Biochemist: The target is conjugal transfer protein from Betalipothrixvirus: MDDRVYYLIKLLLYVAKQEKARVTPTKLQKIFFLLEKEKGIDLGLDFKPFIFGPSSDLLQDYVNKLVEMGEIEEKARGVRDVFTGFVIAYRRRYILKSEFTPNESDEEIMKFFKKWVRKSTDKILKYVYKKYPESFYHYPYRLFDPLFNSKKAKD

The starting design is this minibinder: MEVLLSSIKGKVRGKDVEVEALYRKGEKRDILKVVLRSGDREATYEYPVKDPVEDAKNLMVVIKLIMEE

A model of the two together, with the target as the first chain:
Amino acid sequence: MDDRVYYLIKLLLYVAKQEKARVTPTKLQKIFFLLEKEKGIDLGLDFKPFIFGPSSDLLQDYVNKLVEMGEIEEKARGVRDVFTGFVIAYRRRYILKSEFTPNESDEEIMKFFKKWVRKSTDKILKYVYKKYPESFYHYPYRLFDPLFNSKKAKD
Amino acid sequence: MEVLLSSIKGKVRGKDVEVEALYRKGEKRDILKVVLRSGDREATYEYPVKDPVEDAKNLMVVIKLIMEE
Repeated sequence: MDDRVYYLIKLLLYVAKQEKARVTPTKLQKIFFLLEKEKGIDLGLDFKPFIFGPSSDLLQDYVNKLVEMGEIEEKARGVRDVFTGFVIAYRRRYILKSEFTPNESDEEIMKFFKKWVRKSTDKILKYVYKKYPESFYHYPYRLFDPLFNSKKAKD
Repeated sequence: MEVLLSSIKGKVRGKDVEVEALYRKGEKRDILKVVLRSGDREATYEYPVKDPVEDAKNLMVVIKLIMEE
């Protein structure tokens, strides 16, 4: 695994801590996609199109390894149904746990992370959809194509 | 066995469409089931997922963008 990717994940979480912003799995994936696309930083993460936008299994492997090593923490927060009080879902986020000092040469990357980590996940998804629609598996309207062909048979 | 996580109704290509995202526990992985309906037509997709609740939410954001087009 590439030490640079480990470093950049921790750098993102460091910036997020300064900004008091959450880093969910979706945010992490989309911000790294944008890092490769817009800052021209080739990390070899092999982002693939998916129905929910670009996704990298390799990036998730790096994140899982950092959690396993105790350098970052994955926190889960239960979401409760208002009527029953039962936990019906969990939301996950990542928190930097190790001591971390940014390299002086990474100011531009830190400004990029600051820009995106401050935005809601919804805003990030809207941006990726509008600017990189090919990163969505059923681009553009093909997700709905089975509903609009002439056949009655269910697919 | 299947749990409705979210749904959205809107128009796609001028027709009323409903999209449901459902969670199902798979043998090795969780499954996000996506059901699309318009009139008497129905289509279903199933995806192995790691975070079905977050993926369902993200799907609804994308579906809403498509419906606004």

Structural biologist: Every structure and binding outcome here is a prediction, with no measured affinity behind it.

Biochemist: The binder's strand residue Y47 lies against the target's I51 and hydrogen-bonds to H138. Is Y47→F harmful or helpful?

Structural biologist: Neither; it is predicted to be roughly neutral, so Y47 stays. Phenylalanine loses the hydrogen bond but still meets I51, suggesting that the hydroxyl is dispensable.

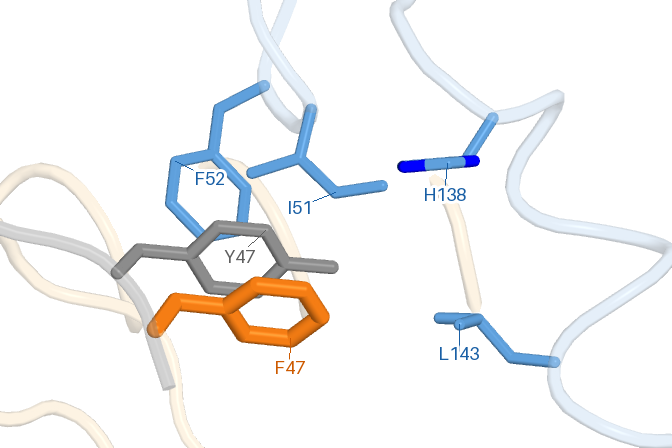
Y47→F near the target's I51 and H138, with the old side chain gray, the new one orange and target residues blue. Only one of the repeated predictions is pictured each time, with dashes for its possible hydrogen bonds; the description keeps to bonds found in a majority of the models.

Biochemist: In the binder's helix, L59 touches the target's I51 and F52. Would L59→M make binding worse or better?

Structural biologist: Neither, in the model, and leucine remains. Methionine gives up I51 but keeps F52, so another greasy side chain seems adequate.

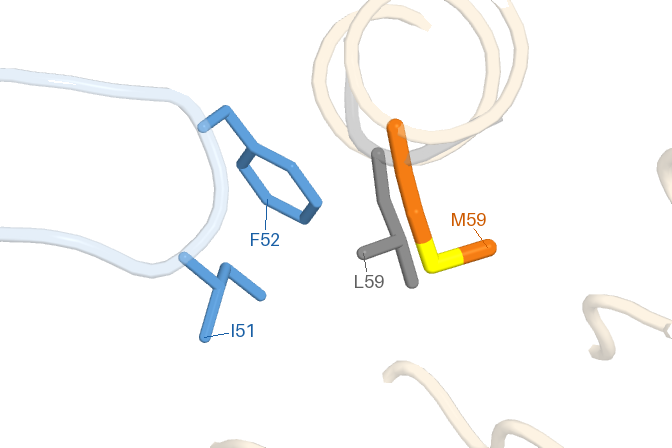
L59→M beside the target's I51 and F52.

Biochemist: The binder's strand residue L36 contacts the target's L143, F144 and L147. Should I worry about L36→Y?

Structural biologist: No, it seems to leave predicted binding alone, and is not adopted. Tyrosine holds L143 and F144 while losing L147. This hydrophobic patch apparently accepts a ring without rewarding it.

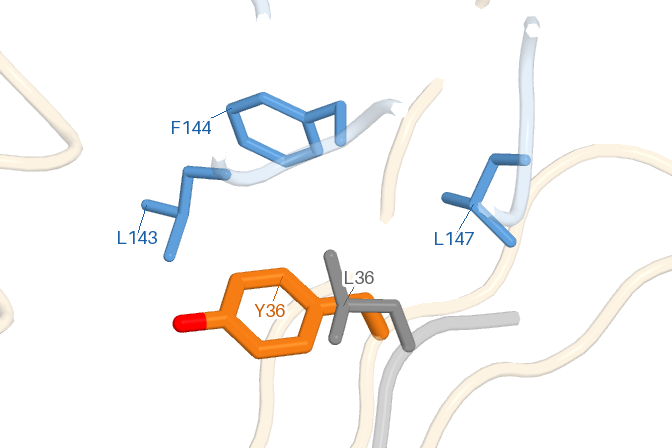
L36→Y with the target's L143, F144 and L147.

Biochemist: K50, in a binder loop, only grazes the target's Q60. Does K50→R hurt or help?

Structural biologist: It is predicted to help, and becomes the current lead. Arginine settles against Q60, while its backbone hydrogen-bonds to the target's R92. The charge is unchanged, so its longer reach and broader tip may be what matter.

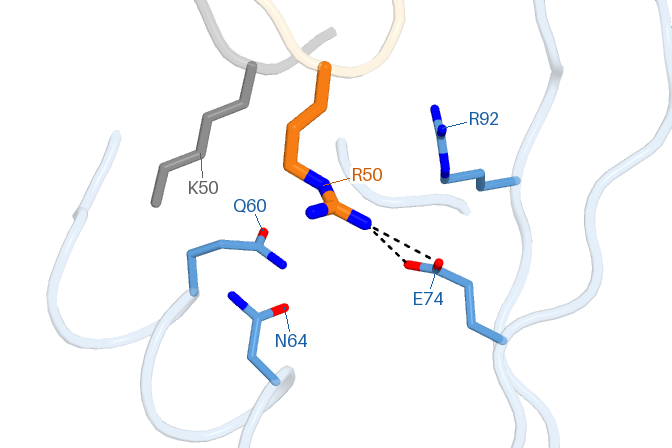
K50→R near the target's Q60 and R92.

Biochemist: The binder's strand residue V12 meets the target's F144 and F148, and its helical L65 meets K126 and Y129. Would V12→I/L65→A bind worse or better?

Structural biologist: Worse, by prediction, so both are dropped. Isoleucine keeps both phenylalanines, whereas alanine reaches only Y129, and the binder's R50 leaves Q60. Lost bulk at 65 is a plausible cause, though neither change is isolated.

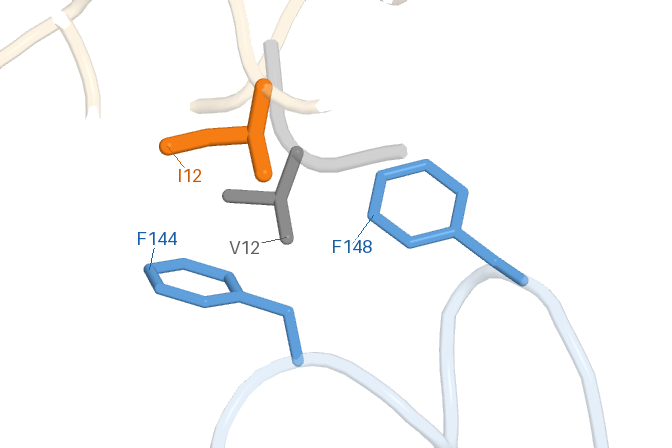
V12→I beside the target's F144 and F148.

Biochemist: The binder's strand residue R41 touches the target's L147 and hydrogen-bonds to the N149 backbone, while helical V61 touches L125. Might R41→I/V61→K wreck binding?

Structural biologist: Yes, predicted binding is far worse, and the mutant is discarded. The model finds no reliable placement, so I cannot describe new contacts. Isoleucine cannot donate a side-chain hydrogen bond, and lysine brings charge to a hydrophobic contact; either could matter.

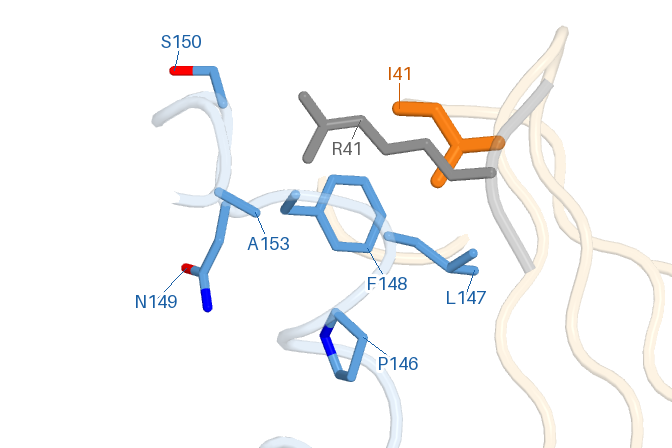
R41→I near the target's L147 and N149.

Biochemist: On the binder's strands, L5 brushes the target's I88, and E42 brushes L147. Is L5→F/E42→K harmful or helpful?

Structural biologist: Helpful in the prediction, and this is now the current lead. F5 rests properly on I88, while K42 remains peripheral. The binder's R41 also regains a hydrogen bond to the L147 backbone. The larger ring may fill space, but the charge reversal could contribute too.

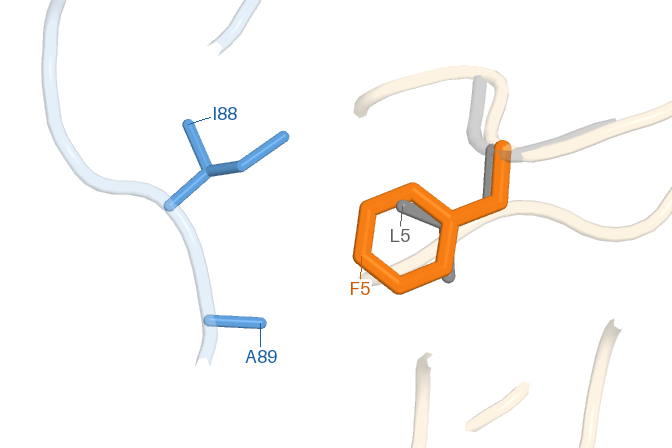
L5→F beside the target's I88 and A89.

Biochemist: The binder's helical V53 sits against the target's V79, A89 and R91. Would V53→F make things worse or better?

Structural biologist: Neither, as modelled, so the current lead stands. The ring keeps V79 and R91 but loses A89. Extra bulk alone seems to buy nothing on these target strands.

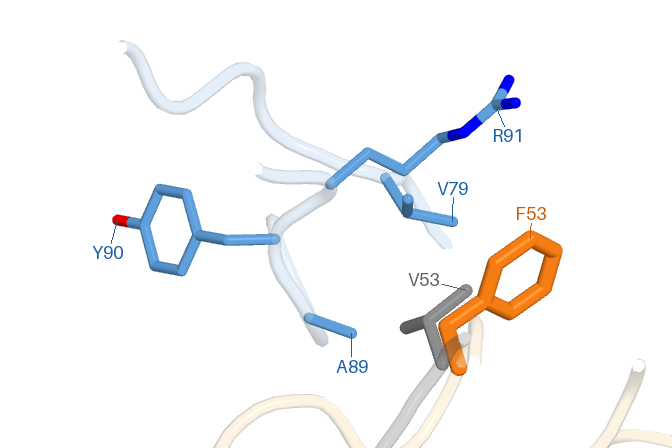
V53→F with the target's V79, A89 and R91.

Biochemist: The binder's loop residue R13 forms a salt bridge with the target's D145 and leans on F148. L65 still touches K126 and Y129. Is R13→E/L65→P cause for concern?

Structural biologist: Yes, it is predicted to bind far worse and is rejected. E13 loses the bridge and hardly reaches F148, P65 makes no lasting contact, and the binder's D51 loses its salt bridge to R92. An acid near D145 and a helix-breaking proline are both plausible culprits.

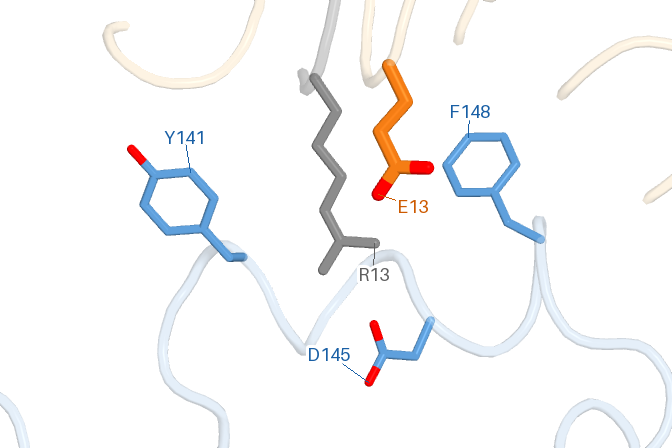
R13→E near the target's D145 and F148.

Biochemist: On one binder strand, K15 rests on the target's F148 and Y23 skims I88. Does K15→I/Y23→F harm or help?

Structural biologist: The prediction is roughly neutral, and neither is kept. I15 still meets F148, and F23 makes fuller contact with I88. Position 15 may need its carbon chain more than its charge.

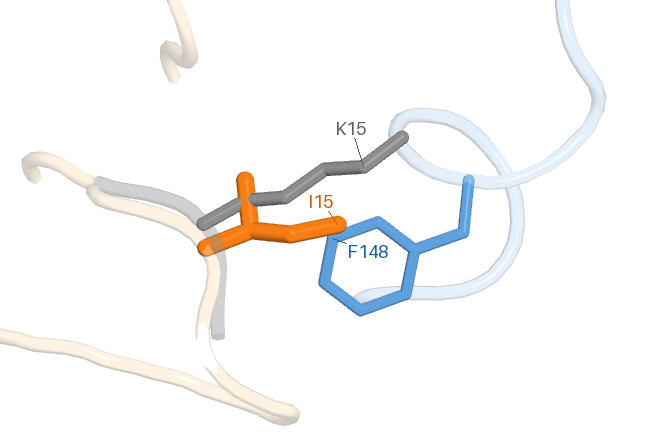
K15→I beside the target's F148.

Biochemist: Back to the binder's L36, on the target's L143, F144 and L147, and L65, on K126 and Y129. Would L36→A/L65→Y be worse or better?

Structural biologist: Far worse, computationally, so both leucines stay. No trustworthy binding arrangement emerges. Alanine could leave a hollow over the hydrophobic patch, or tyrosine could crowd its neighbors; this pair cannot tell us which.

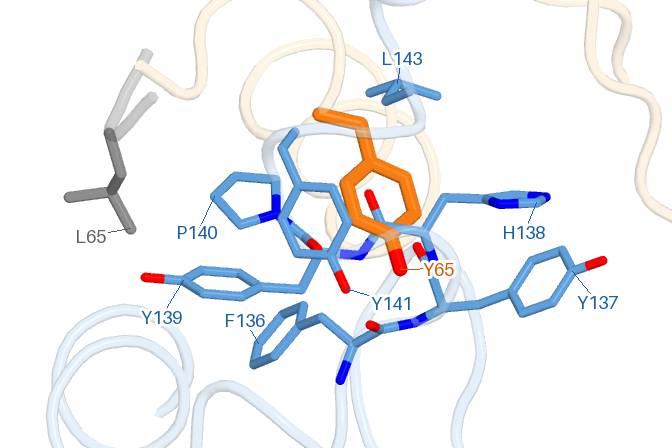
L65→Y overlaid on the earlier design's pose, near the target's F136, Y137, P140 and Y141.

Biochemist: The binder's K15 touches the target's F148, and its helical E54 hydrogen-bonds to T24 and T26. Should K15→G/E54→A worry me?

Structural biologist: Yes, predicted binding falls sharply, and the mutant is set aside. Glycine loses F148, alanine only brushes T26 and R91, and the binder's D51 again loses its bridge to R92. Both changes strip away interacting side chains, so either may be responsible.

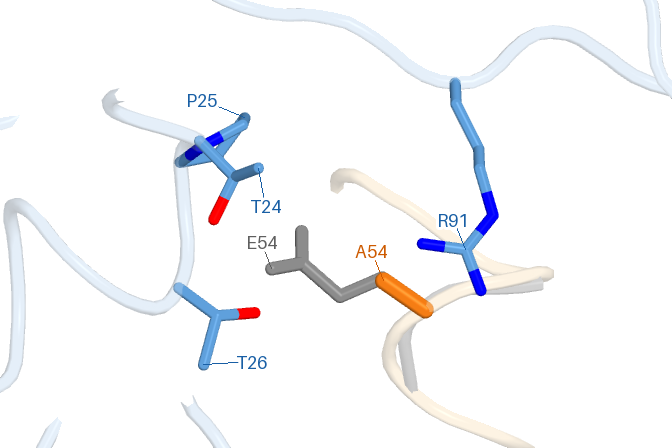
E54→A near the target's T24, T26 and R91.

Biochemist: On the same binder strand, L36 covers the target's L143, F144 and L147, and S38 touches L147. Is L36→Y/S38→T harmful or helpful?

Structural biologist: Neither; the prediction hardly moves, nor does the current lead. Both new residues retain those partners, although the binder's Y45 loses its hydrogen bond to the L143 backbone. Again, tyrosine at 36 seems merely tolerated.

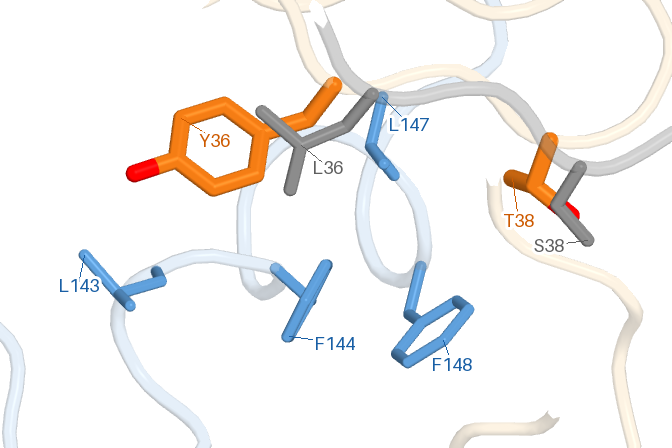
L36→Y/S38→T with the target's L143, F144 and L147.

Biochemist: In the binder's helix, E54 hydrogen-bonds to the target's T24 and T26, and V62 meets Y129 and F136. Would E54→Y/V62→I weaken or strengthen binding?

Structural biologist: The model says weaken, so neither carries forward. Y54 lies against T24 and R91 without those hydrogen bonds, and the bridge from the binder's D51 to R92 disappears. I62 picks up L125 as the binder's V61 loses it. Removing an acid near the target's arginines may be costly, though I62 could share the blame.

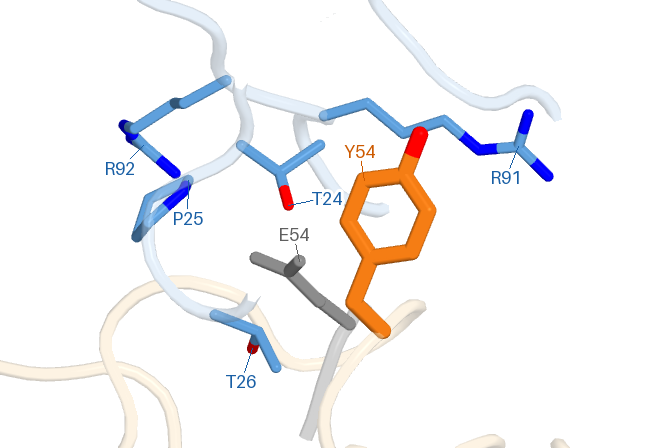
E54→Y near the target's T24, T26, R91 and R92.

Biochemist: The binder's V53 contacts the target's V79, A89 and R91, and E54 has those threonine hydrogen bonds. Could V53→F/E54→D wreck binding?

Structural biologist: No, it is expected to enhance it, and becomes the current lead. F53 keeps valine's partners, while D54 trades the threonines for a salt bridge with R91. Since V53→F alone is neutral, aspartate appears to make the difference, at least beside F53. The earlier losses at 54 may therefore reflect missing charge more than missing threonine bonds.

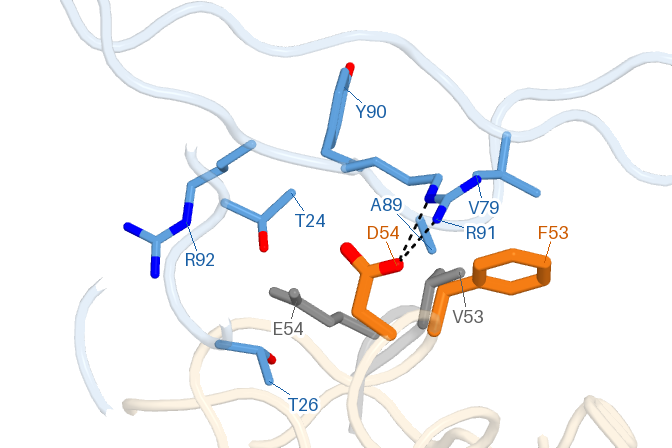
V53→F/E54→D with the target's T24, T26, V79, A89 and R91.

Biochemist: The binder's strand residue V34 has no consistent contact with the target. Is V34→L harmful or helpful?

Structural biologist: Very harmful, by prediction, so valine stays. Leucine just reaches the target's L143, yet the binder's D54 loses its bridge to R91 and N58 leaves F52. The local contact does not explain this; leucine may disturb the binder's own core and shift its helix.

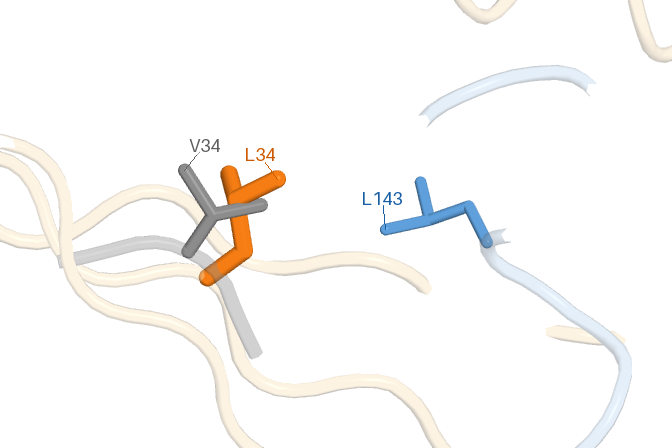
V34→L near the target's L143.

Biochemist: The binder's strand residue S6 makes no regular target contact, while helical I66 touches the target's Y129, P140 and F144. Would S6→A/I66→M bind worse or better?

Structural biologist: Better, in the model, making it the current lead. A6 stays off the interface, and M66 keeps Y129 and F144 but releases P140. The binder's M67 now reaches F144, and V49 reaches F52. Flexible methionine may let the helix settle, but alanine could help within the binder.

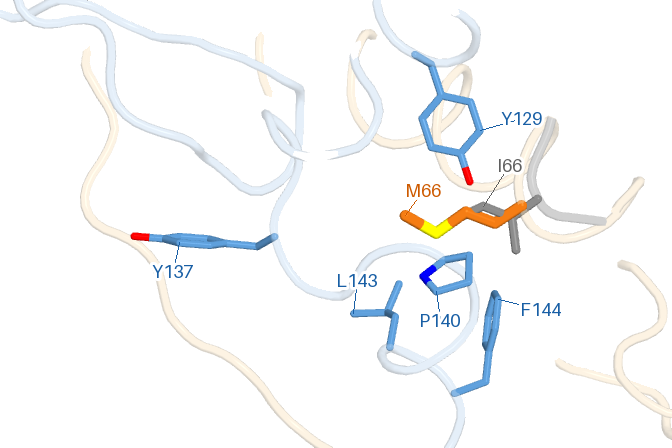
I66→M with the target's Y129, P140 and F144.

Biochemist: Near the end of the binder's helix, M67 touches the target's F144. Should I be uneasy about M67→V?

Structural biologist: Yes, binding is predicted to worsen greatly, and methionine is retained. Valine still meets F144, but the binder's E69 loses its hydrogen bond to Y129 and its contact with Y141. Beta-branched valine suits helices poorly and may unsettle this last turn.

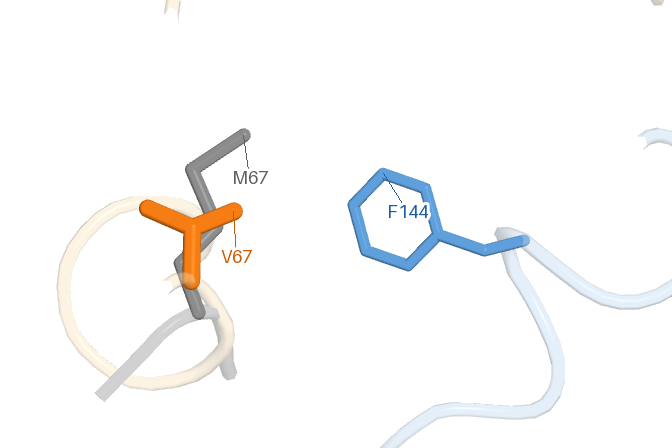
M67→V beside the target's F144.

Biochemist: Which design comes out best overall?

Structural biologist: The one carrying L5→F/S6→A/E42→K/K50→R/V53→F/E54→D/I66→M, which has a confidently modelled interface and is predicted to bind far better than the start.

Its sequence is: MEVLFASIKGKVRGKDVEVEALYRKGEKRDILKVVLRSGDRKATYEYPVRDPFDDAKNLMVVIKLMMEE

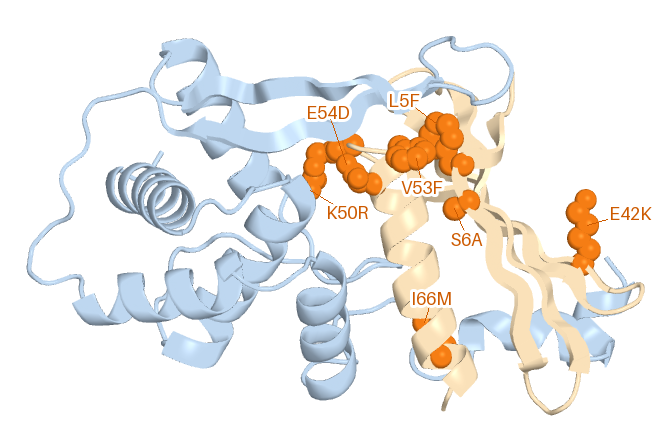
The whole final complex, with the target pale blue, the binder pale orange and side chains that differ from the start as orange spheres.

Biochemist: What does this target want from a binder?

Structural biologist: The predictions favor hydrophobic cover for the target's L143, F144, L147 and F148, supplied by the binder's V12, V17, L36, Y45, M66 and M67. Position 36 accepts leucine or tyrosine. The binder's V61, V62 and L65 cover the target helix bearing L125 and Y129, while a ring at 47 and a greasy side chain at 59 suit the loop around I51. Phenylalanines at 5 and 53 fit against the target's strands, though neither shows a benefit alone.

Around those patches, the predictions favor matched charges: binder arginines at 13 and 50 facing the target's D145 and D57, and aspartates at 51 and 54 facing R92 and R91. The binder's R41 adds a hydrogen bond to the target's backbone.

The clearest things to avoid are leucine at binder position 34 and valine at 67, each predicted to be very costly alone. With less certainty, because these changes come in pairs, the predictions also discourage replacing R13, R41 or L65, removing the acid at 54, putting lysine at 61, or shrinking the side chains at 15 and 36.